Designing a minibinder against a proteasome alpha subunit from Rhabditomorpha

The surface this binder covers is an exposed patch of β-strand edge and the loops around it. A central strand offers its backbone for pairing and carries alternating greasy and polar side chains. Beside it lie a loop with an acidic residue, a second loop rich in aromatic and small residues, and a basic stretch. The target is a proteasome subunit alpha type from Rhabditomorpha, possibly one domain of it; alpha subunits form the outer rings of the proteasome core.

Target sequence: MSRGSSAGFDRHITIFSPEGRVYQVEYAFKAINSTNLTAVAVKGVDTAVIAIQKRVPDTLLFISYDDEKGPEVYRVDPAGYYRGMKGVAVGVKQVPATSFLEKKIKKKADLTSTESIELAIEALQSSLGIDVRSKDLEVVVVSKDNTKFTKLTNDQVEHHLNQIANRD

Starting binder, a minibinder of 87 residues: DELDEVEEEFKELFRENGVGSEENSESIRSLERAFSSVRKIEEGEGEPVSLGLFFNTKKKRMAGVMNIRSLQQLRVVLKVLREIFSQ

Co-folded model of the target and the binder:
Amino acid sequence: MSRGSSAGFDRHITIFSPEGRVYQVEYAFKAINSTNLTAVAVKGVDTAVIAIQKRVPDTLLFISYDDEKGPEVYRVDPAGYYRGMKGVAVGVKQVPATSFLEKKIKKKADLTSTESIELAIEALQSSLGIDVRSKDLEVVVVSKDNTKFTKLTNDQVEHHLNQIANRD
Amino acid sequence: DELDEVEEEFKELFRENGVGSEENSESIRSLERAFSSVRKIEEGEGEPVSLGLFFNTKKKRMAGVMNIRSLQQLRVVLKVLREIFSQ
């Protein structure tokens, strides 16, 4: 079996850092507290997004872009049951994040790529009740136009955070 | 054993769907670490690990994340990937 690669996205496969020792120590402590984290996924017209606090949830989130079916977002339960969703949140603050998503998506469901990204981040910030810093956030995007896995760079994440903060 | 069987099923699935390319190497390593960790956990000494998946096939781009602590979770991931790849 050959390998999956972060080669197309130098910074996009860092969930398992090359400095495994640091992740192992921090990860062990965070694994004990993994239920205290939140992740949000949003489906737009041609983009699907996951925004997470840099710790992985215990619930499987999938996003995909299919050339025929377009973007999809899934939450998978422990029994393996799943369905396509327009927006979903998992983790300790999933209820308020889901409520935020439902209200926004009801007003506008045909989100652009930028709108999808910023909605996911907004839902995360709103549910946590804090301004999330770019260093504490990972944003992963699959879309019609990207041919490779895209994890946003820190500068891209910071740009979106600034846009959100300047809104109103 | 059951863990080895599930791991081989993942490898077969990836082979069948062209996931063996260089750009998927990080996902494959992530999965290998998850299997190693689950084996140690079943022996009473391991720690949960993050599974980060990214696959780029000709028809689909996919990403998924999950904290893995058990073989059953790996079976769930396998089931879901099979279904998504068959679409």

Structures and outcomes here are all computed, not measured: a model's view of the interface, rather than an assay, decides how each change is judged.

In the starting model, the binder's second strand (residues 61 to 67) pairs with the target strand around Leu61 to Tyr65 and reaches Pro57 in the neighboring loop. The binder's Arg61 forms a salt bridge with the target's Asp67, and its Lys60 does the same with Asp66. The binder's first strand lies alongside, with Ser50 on the target's Val56 and Phe54 on Phe149. Its third helix brings Val80, Leu81, Glu83 and Ile84 over the target's Phe62, Tyr74, Val76 and Tyr82. Each round below changes the working design, meaning the best one so far.

1. The first round makes the mutation V49Q, at the start of the binder's first strand. V49Q, predicted call: no difference. Val49 has no lasting contact with the target, and neither does Gln49, so the swap probably matters little because there is nothing at this position to lose. The modelled pose does shift, and a few contacts appear elsewhere: the binder's Lys60 forms a salt bridge with the target's Glu72, Arg61 touches Lys148, and Gln87 hydrogen-bonds to Lys69. These bring no predicted gain. The working design keeps Val49.

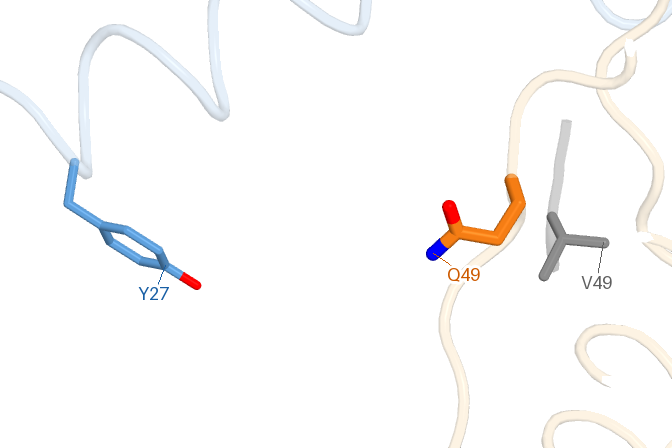
Close-up of V49Q, with the old side chain in gray, the new one in orange and the target's Tyr27 in blue. In every panel, a dashed line is a polar contact in that particular model; the description keeps to bonds found in a majority of the models.

2. Next comes M62L, in the middle of the binder's second strand. If you make M62L in this binder, predicted binding to the target stays put. Met62 rests against the target's Ser64; Leu62 keeps that contact and adds Phe62. Both side chains are apolar and similar in size, which likely explains the even result. The pose shifts here too, and the binder's Ile84 loses its contact with the target's Tyr74. Met62 stays.

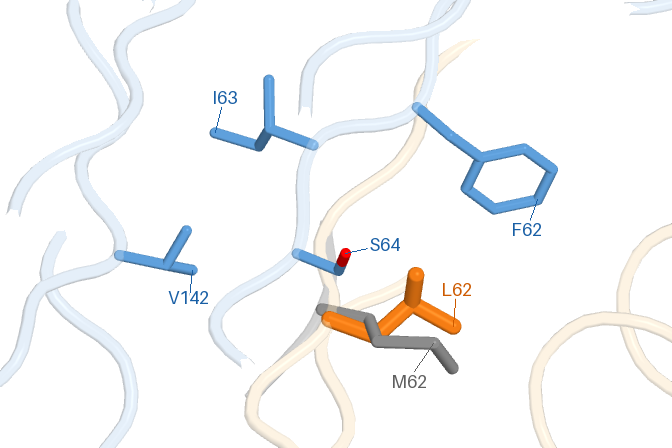
Close-up of M62L beside the target's Phe62, Ile63, Ser64 and Val142.

3. Further along the same strand, M66L makes the same exchange at a position facing the target's loop. M66L likely leaves complex formation unaffected, by prediction. Met66 packs against the target's Leu60, and Leu66 does the same in a slightly moved pose. One apolar side chain replaces another on an apolar neighbor, so a neutral result is reasonable. Met66 stays in the working design.

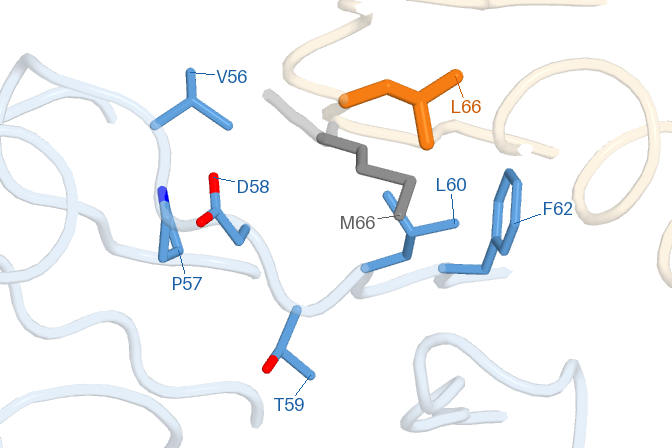
Close-up of M66L with the target's Val56, Pro57, Asp58, Thr59, Leu60 and Phe62.

4. The following mutation, E83W, is on the binder's third helix. For the E83W variant, we'd expect binding to be weaker than the working design's. Glu83 hydrogen-bonds to the target's Tyr82 and also packs against its ring. The model cannot place the Trp83 variant reliably, so its new contacts can't be read. Tryptophan is aromatic but lacks glutamate's charged carboxylate, so loss of the polar contact with Tyr82 is a plausible reason. Glu83 is retained.

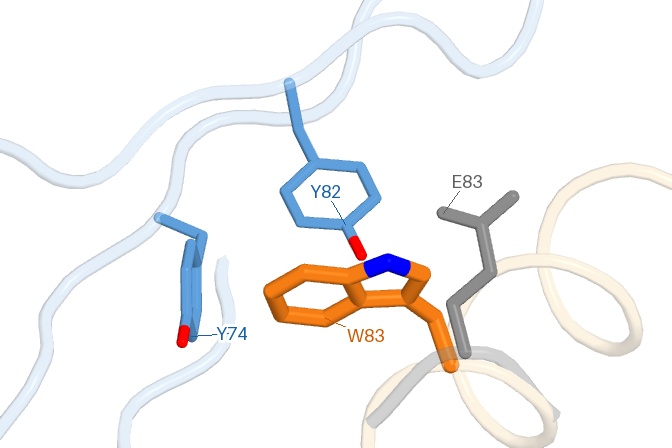
Close-up of E83W laid onto the earlier design's pose, near the target's Tyr74 and Tyr82.

5. Two mutations come together in R15N/I28K, on the binder's first and second helices. Should R15N/I28K be made, recognition of the target is predicted to continue unaltered. None of the four side chains, old or new, holds a steady contact with the target, which probably accounts for the result. The pose moves, and Ile84 again loses its contact with the target's Tyr74, at no predicted cost. The working design keeps Arg15 and Ile28.

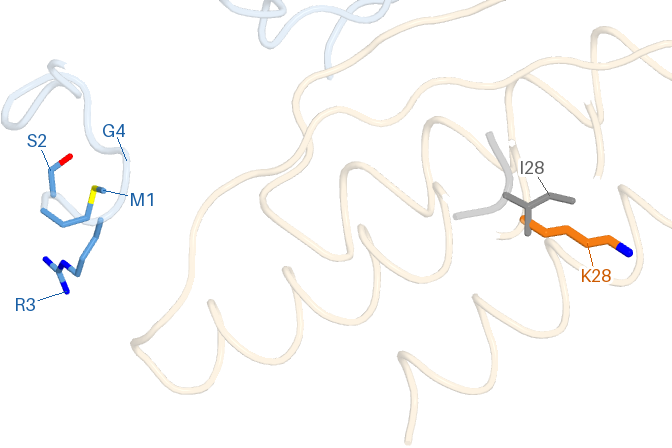
Close-up of I28K, with the target's Met1, Ser2, Arg3 and Gly4 drawn.

6. This round pairs R61H with A63M, both on the strand that lines up with the target. R61H/A63M, predicted call: worse. Arg61 is the busiest residue in the starting interface. It pairs through its backbone with the target's Tyr65, forms a salt bridge with Asp67, packs on Val142 and Thr147, and hydrogen-bonds through its side chain to the backbone of Ser143 and Asn146. Ala63 pairs with Ile63 and sits against Ile63 and Phe149. The double variant has no trustworthy pose. Histidine is shorter than arginine and less reliably charged, while methionine is much larger than alanine; either change could do the harm, and the round can't separate them. Arg61 and Ala63 both stay.

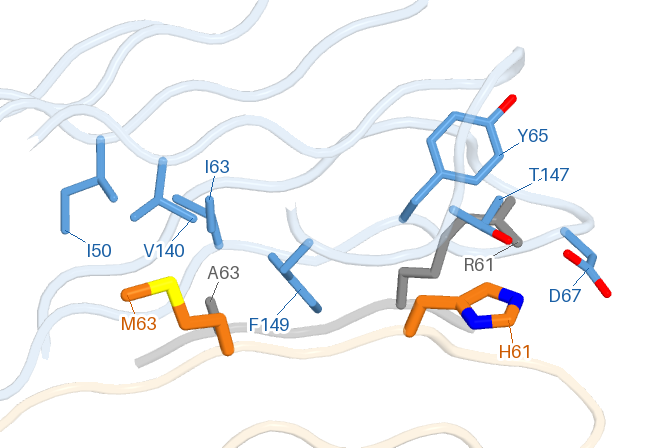
Close-up of R61H and A63M with the target's Ile50, Ile63, Tyr65, Asp67, Val140, Thr147 and Phe149.

7. Attention returns to the third helix with I84L, near its end. If you make I84L in this binder, predicted binding to the target goes up. Ile84 touches only the target's Tyr74. Leu84 keeps Tyr74 and adds Phe62 and Tyr82, so the same amount of apolar side chain now meets three aromatic residues. That wider apolar contact is the likely reason. Leu84 is carried forward in a new working design.

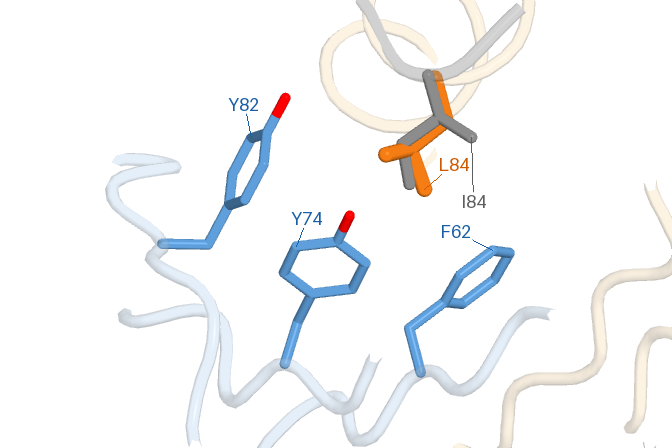
Close-up of I84L with the target's Phe62, Tyr74 and Tyr82.

8. V65F enlarges an apolar residue in the second strand. V65F likely leaves complex formation unaffected, according to the model. Val65 packs on the target's Ile50 and Val56 and pairs through its backbone with Leu61. Phe65 keeps all of that and adds Ile52 and Val140. Elsewhere, the binder's Asn56 reaches the target's Phe149 and Arg61 gains contacts at Lys144 and Asn146, while Met66 leaves Asp58. The contacts alone don't explain why this apparent surplus earns nothing. Val65 stays.

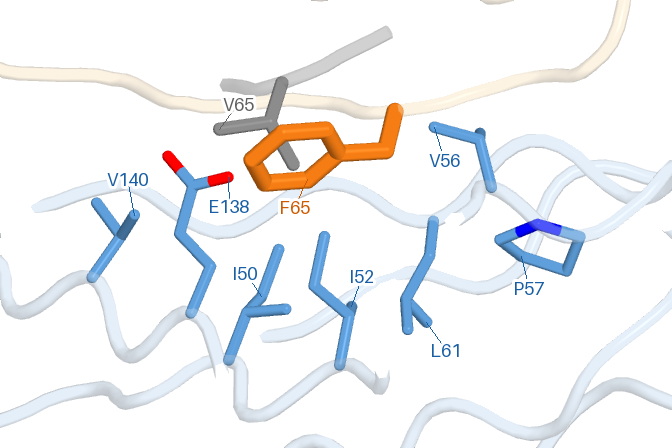
Close-up of V65F with the target's Ile50, Ile52, Val56, Pro57, Leu61, Glu138 and Val140.

9. G64P falls in the middle of the pairing strand. For the G64P variant, we'd expect binding to be far weaker than the working design's. Gly64 makes only slight contact with the target's Leu61 and Phe62, so lost side-chain contact is not the issue. Proline has a rigid ring and no backbone N–H, which makes it a poor fit within a β-strand; that is the likely cause, though the variant's pose is too uncertain to show it. Gly64 stays.

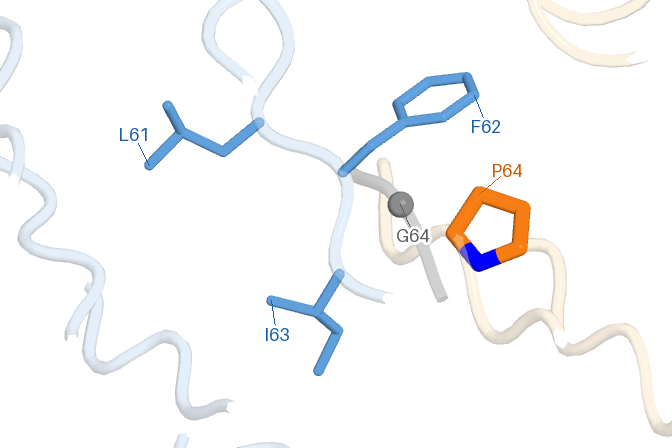
Close-up of G64P with the target's Leu61, Phe62 and Ile63.

10. K59Q/N67L changes the loop before the second strand and a residue near that strand's end. Should K59Q/N67L be made, recognition of the target is predicted to deteriorate. Gln59 keeps the backbone pairing that Lys59 has with the target's Asp67. Leu67 keeps its backbone pairing with Pro57 and still touches Asp58, but loses the hydrogen bond that Asn67 makes to Asp58. Leucine's apolar side chain can't replace that bond, a possible reason for the drop, but the loss of Lys59's charge came along with it. Lys59 and Asn67 remain.

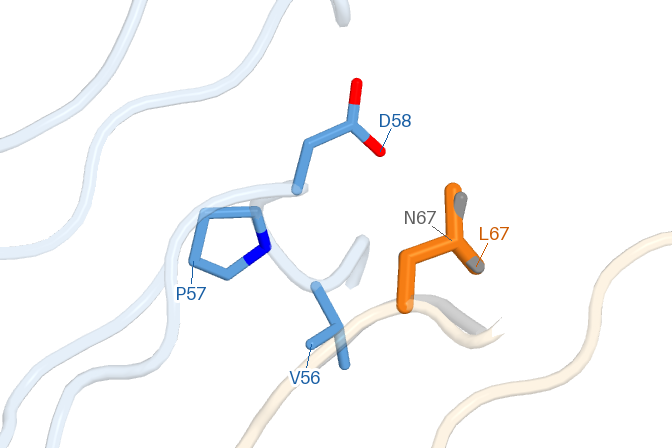
Close-up of N67L with the target's Val56, Pro57 and Asp58.

11. M62T/V76T puts threonine in the second strand and in the third helix. M62T/V76T, predicted call: far worse. In the working design, Met62 packs on the target's Phe62 and Ser64, while Val76 lightly touches Val76, Asp77, Pro78 and Gly80. The variant has no dependable pose. Threonine is smaller than methionine and more polar than valine, so weaker apolar contact is a fair guess, but the shares of the two mutations are unknown. Met62 and Val76 stay.

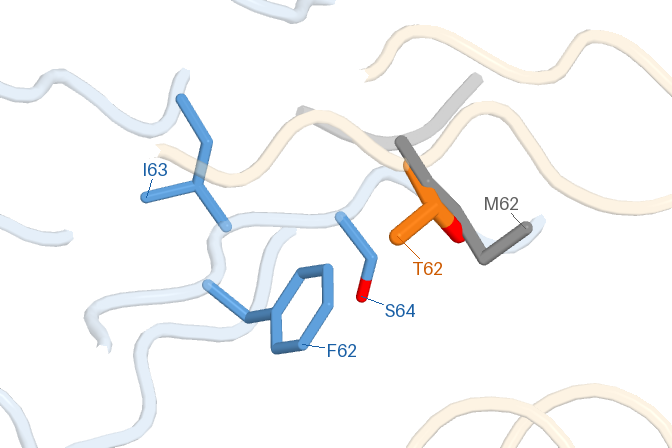
Close-up of M62T with the target's Phe62, Ile63 and Ser64.

12. Q73R adds a positive charge to the third helix, near the acidic loop. If you make Q73R in this binder, predicted binding to the target goes down. Gln73 only grazes the target's Asp58, whereas Arg73 forms a salt bridge with it. The binder's Val80 also gains contact with Phe62. In exchange, Asn67 loses both its hydrogen bond to Asp58 and its packing there, and Met66 leaves the same residue. The new charge pair probably displaces existing contacts at Asp58 more than it adds to them. Gln73 stays.

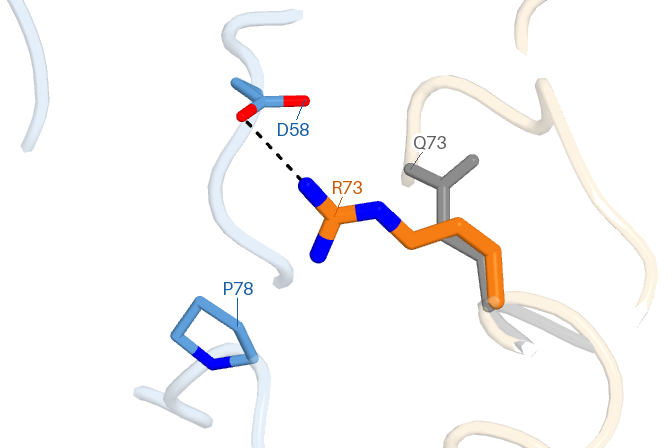
Close-up of Q73R, the old binder laid onto the new pose, with the target's Asp58 and Pro78.

13. M66Q/N67R changes two neighbors at the end of the second strand. M66Q/N67R likely favors complex formation, and by a large predicted margin. Met66 packs on the target's Asp58 and Leu60. Gln66 hydrogen-bonds through its side chain to the backbone of Asp58 and packs on Thr59 and Leu60. Arg67 keeps the backbone pairing with Pro57 but gives up Asn67's contacts with Asp58, and it sits near the target's Arg55, a like charge. Nearby, the binder's Val65 gains Ile52 and Pro57, and Val77 gains Leu60. A polar side chain that can bond to the loop's backbone is a likely contributor, but the pair alone can't assign credit. Both Gln66 and Arg67 join the working design.

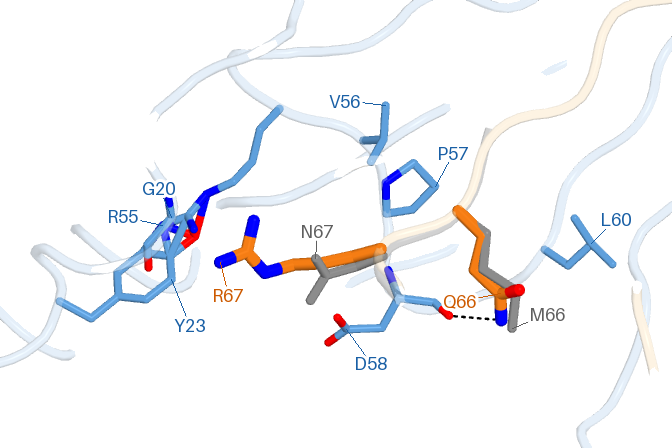
Close-up of M66Q and N67R, the old binder laid onto the new pose, with the target's Gly20, Tyr23, Arg55, Val56, Pro57, Asp58 and Leu60.

14. Q66M restores methionine at position 66 while Arg67 remains. For the Q66M variant, we'd expect binding to be far weaker than the working design's. Met66 packs on the target's Leu60 but loses the hydrogen bond to the backbone of Asp58 and the contact with Thr59. Methionine's side chain can't make that hydrogen bond, the likely reason. This round isolates glutamine's value when Arg67 is present; Arg67's own effect remains untested. Gln66 stays.

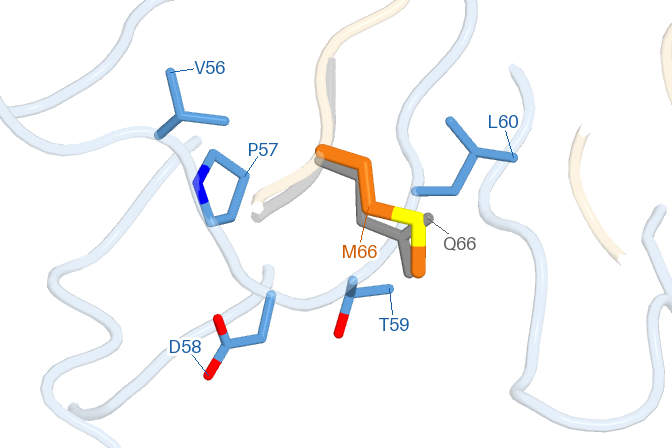
Close-up of Q66M with the target's Val56, Pro57, Asp58, Thr59 and Leu60.

15. E26W/V65W places two tryptophans, one on the second helix and one in the second strand. Should E26W/V65W be made, recognition of the target is predicted to deteriorate badly. Glu26 packs on the target's Thr14; Val65 packs on Ile52, Val56 and Pro57 and pairs with Leu61. No reliable pose emerges for the variant. Tryptophan is far bulkier than valine, so crowding at position 65 is possible, but Glu26 changed as well and the blame can't be divided. Glu26 and Val65 stay.

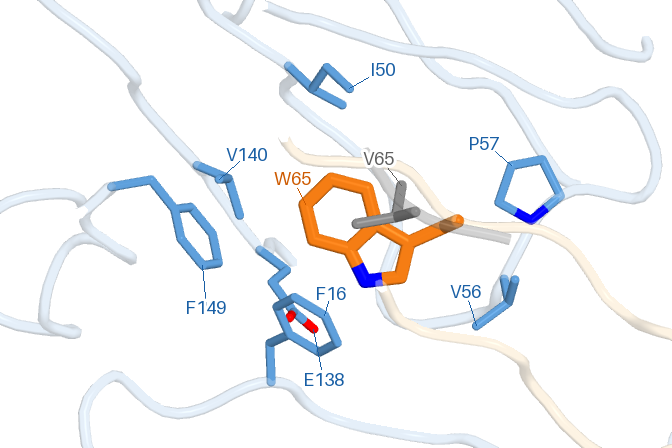
Close-up of V65W with the target's Phe16, Ile50, Val56, Pro57, Glu138, Val140 and Phe149.

16. G52R gives the first strand a long, charged side chain. G52R, predicted call: better. Gly52 barely brushes the target's Ile13. Arg52 packs on Val56 and forms a salt bridge with Glu138, and this pairing of opposite charges is the likely source of the gain. The binder's Glu23 also comes to rest on Lys148, while Lys59 loses its backbone pairing with Asp67. Arg52 is carried forward.

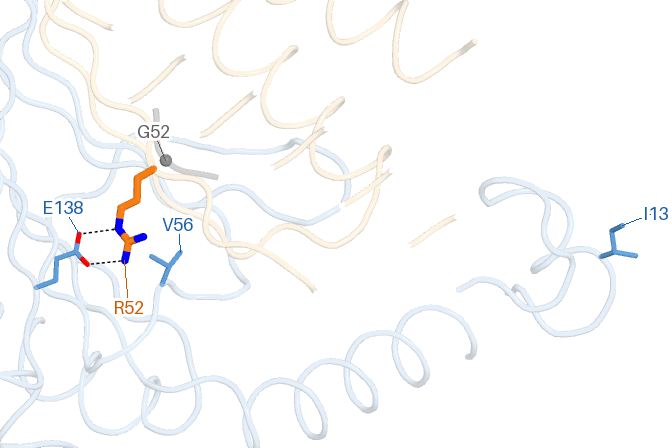
Close-up of G52R with the target's Ile13, Val56 and Glu138.

The overall best design is therefore the starting binder with G52R, M66Q, N67R and I84L. It is predicted to be far better than the start, with a confidently modelled interface, though whether it really binds is unknown.

Final binder: DELDEVEEEFKELFRENGVGSEENSESIRSLERAFSSVRKIEEGEGEPVSLRLFFNTKKKRMAGVQRIRSLQQLRVVLKVLRELFSQ

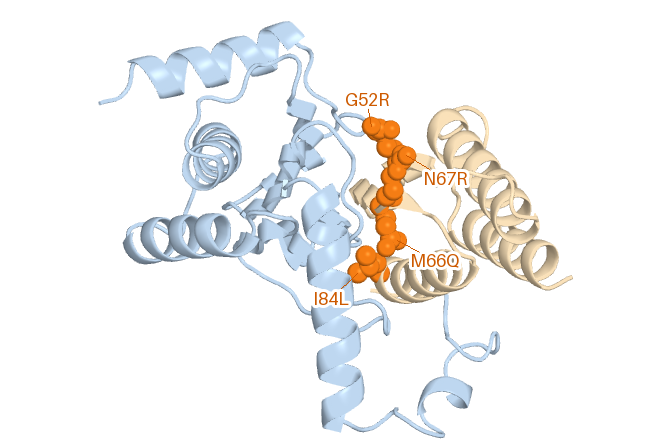
The whole final complex, target in pale blue and binder in pale orange, with the side chains that differ from the start shown as orange spheres.

What does this target want from a binder? The predictions favor a well-formed strand along the target's Leu61 to Tyr65, with small Ala63 and Gly64 at its center. Proline at 64 is strongly disfavored. Arg61 makes many contacts and seems worth keeping, though it was tested only together with Ala63. Position 62 suits an apolar side chain: methionine and leucine come out even, while threonine fared badly only alongside a second mutation. Position 65 accepts valine or phenylalanine; tryptophan is doubtful, having been tried only with another change.

Position 66 calls for a polar side chain that can hydrogen-bond to the backbone of the target's Asp58. With Arg67 present, glutamine is clearly favored over methionine. At 67, arginine works beside Gln66, but its separate contribution is unknown. On the third helix, the predictions favor leucine at 84, against the target's Phe62, Tyr74 and Tyr82, and glutamate at 83, beside Tyr82. On the first strand, they favor arginine at 52, within reach of Glu138.

Charge helps only in the right place: Arg52 gains a salt bridge and a better prediction, while Arg73 gains one at Asp58 and fares worse as neighboring contacts disappear. It pays to ask what a new contact displaces, and to avoid bulk or rigidity in the pairing strand unless the model tolerates it. Positions without steady target contact, such as 49, offer little to gain from the changes tried here.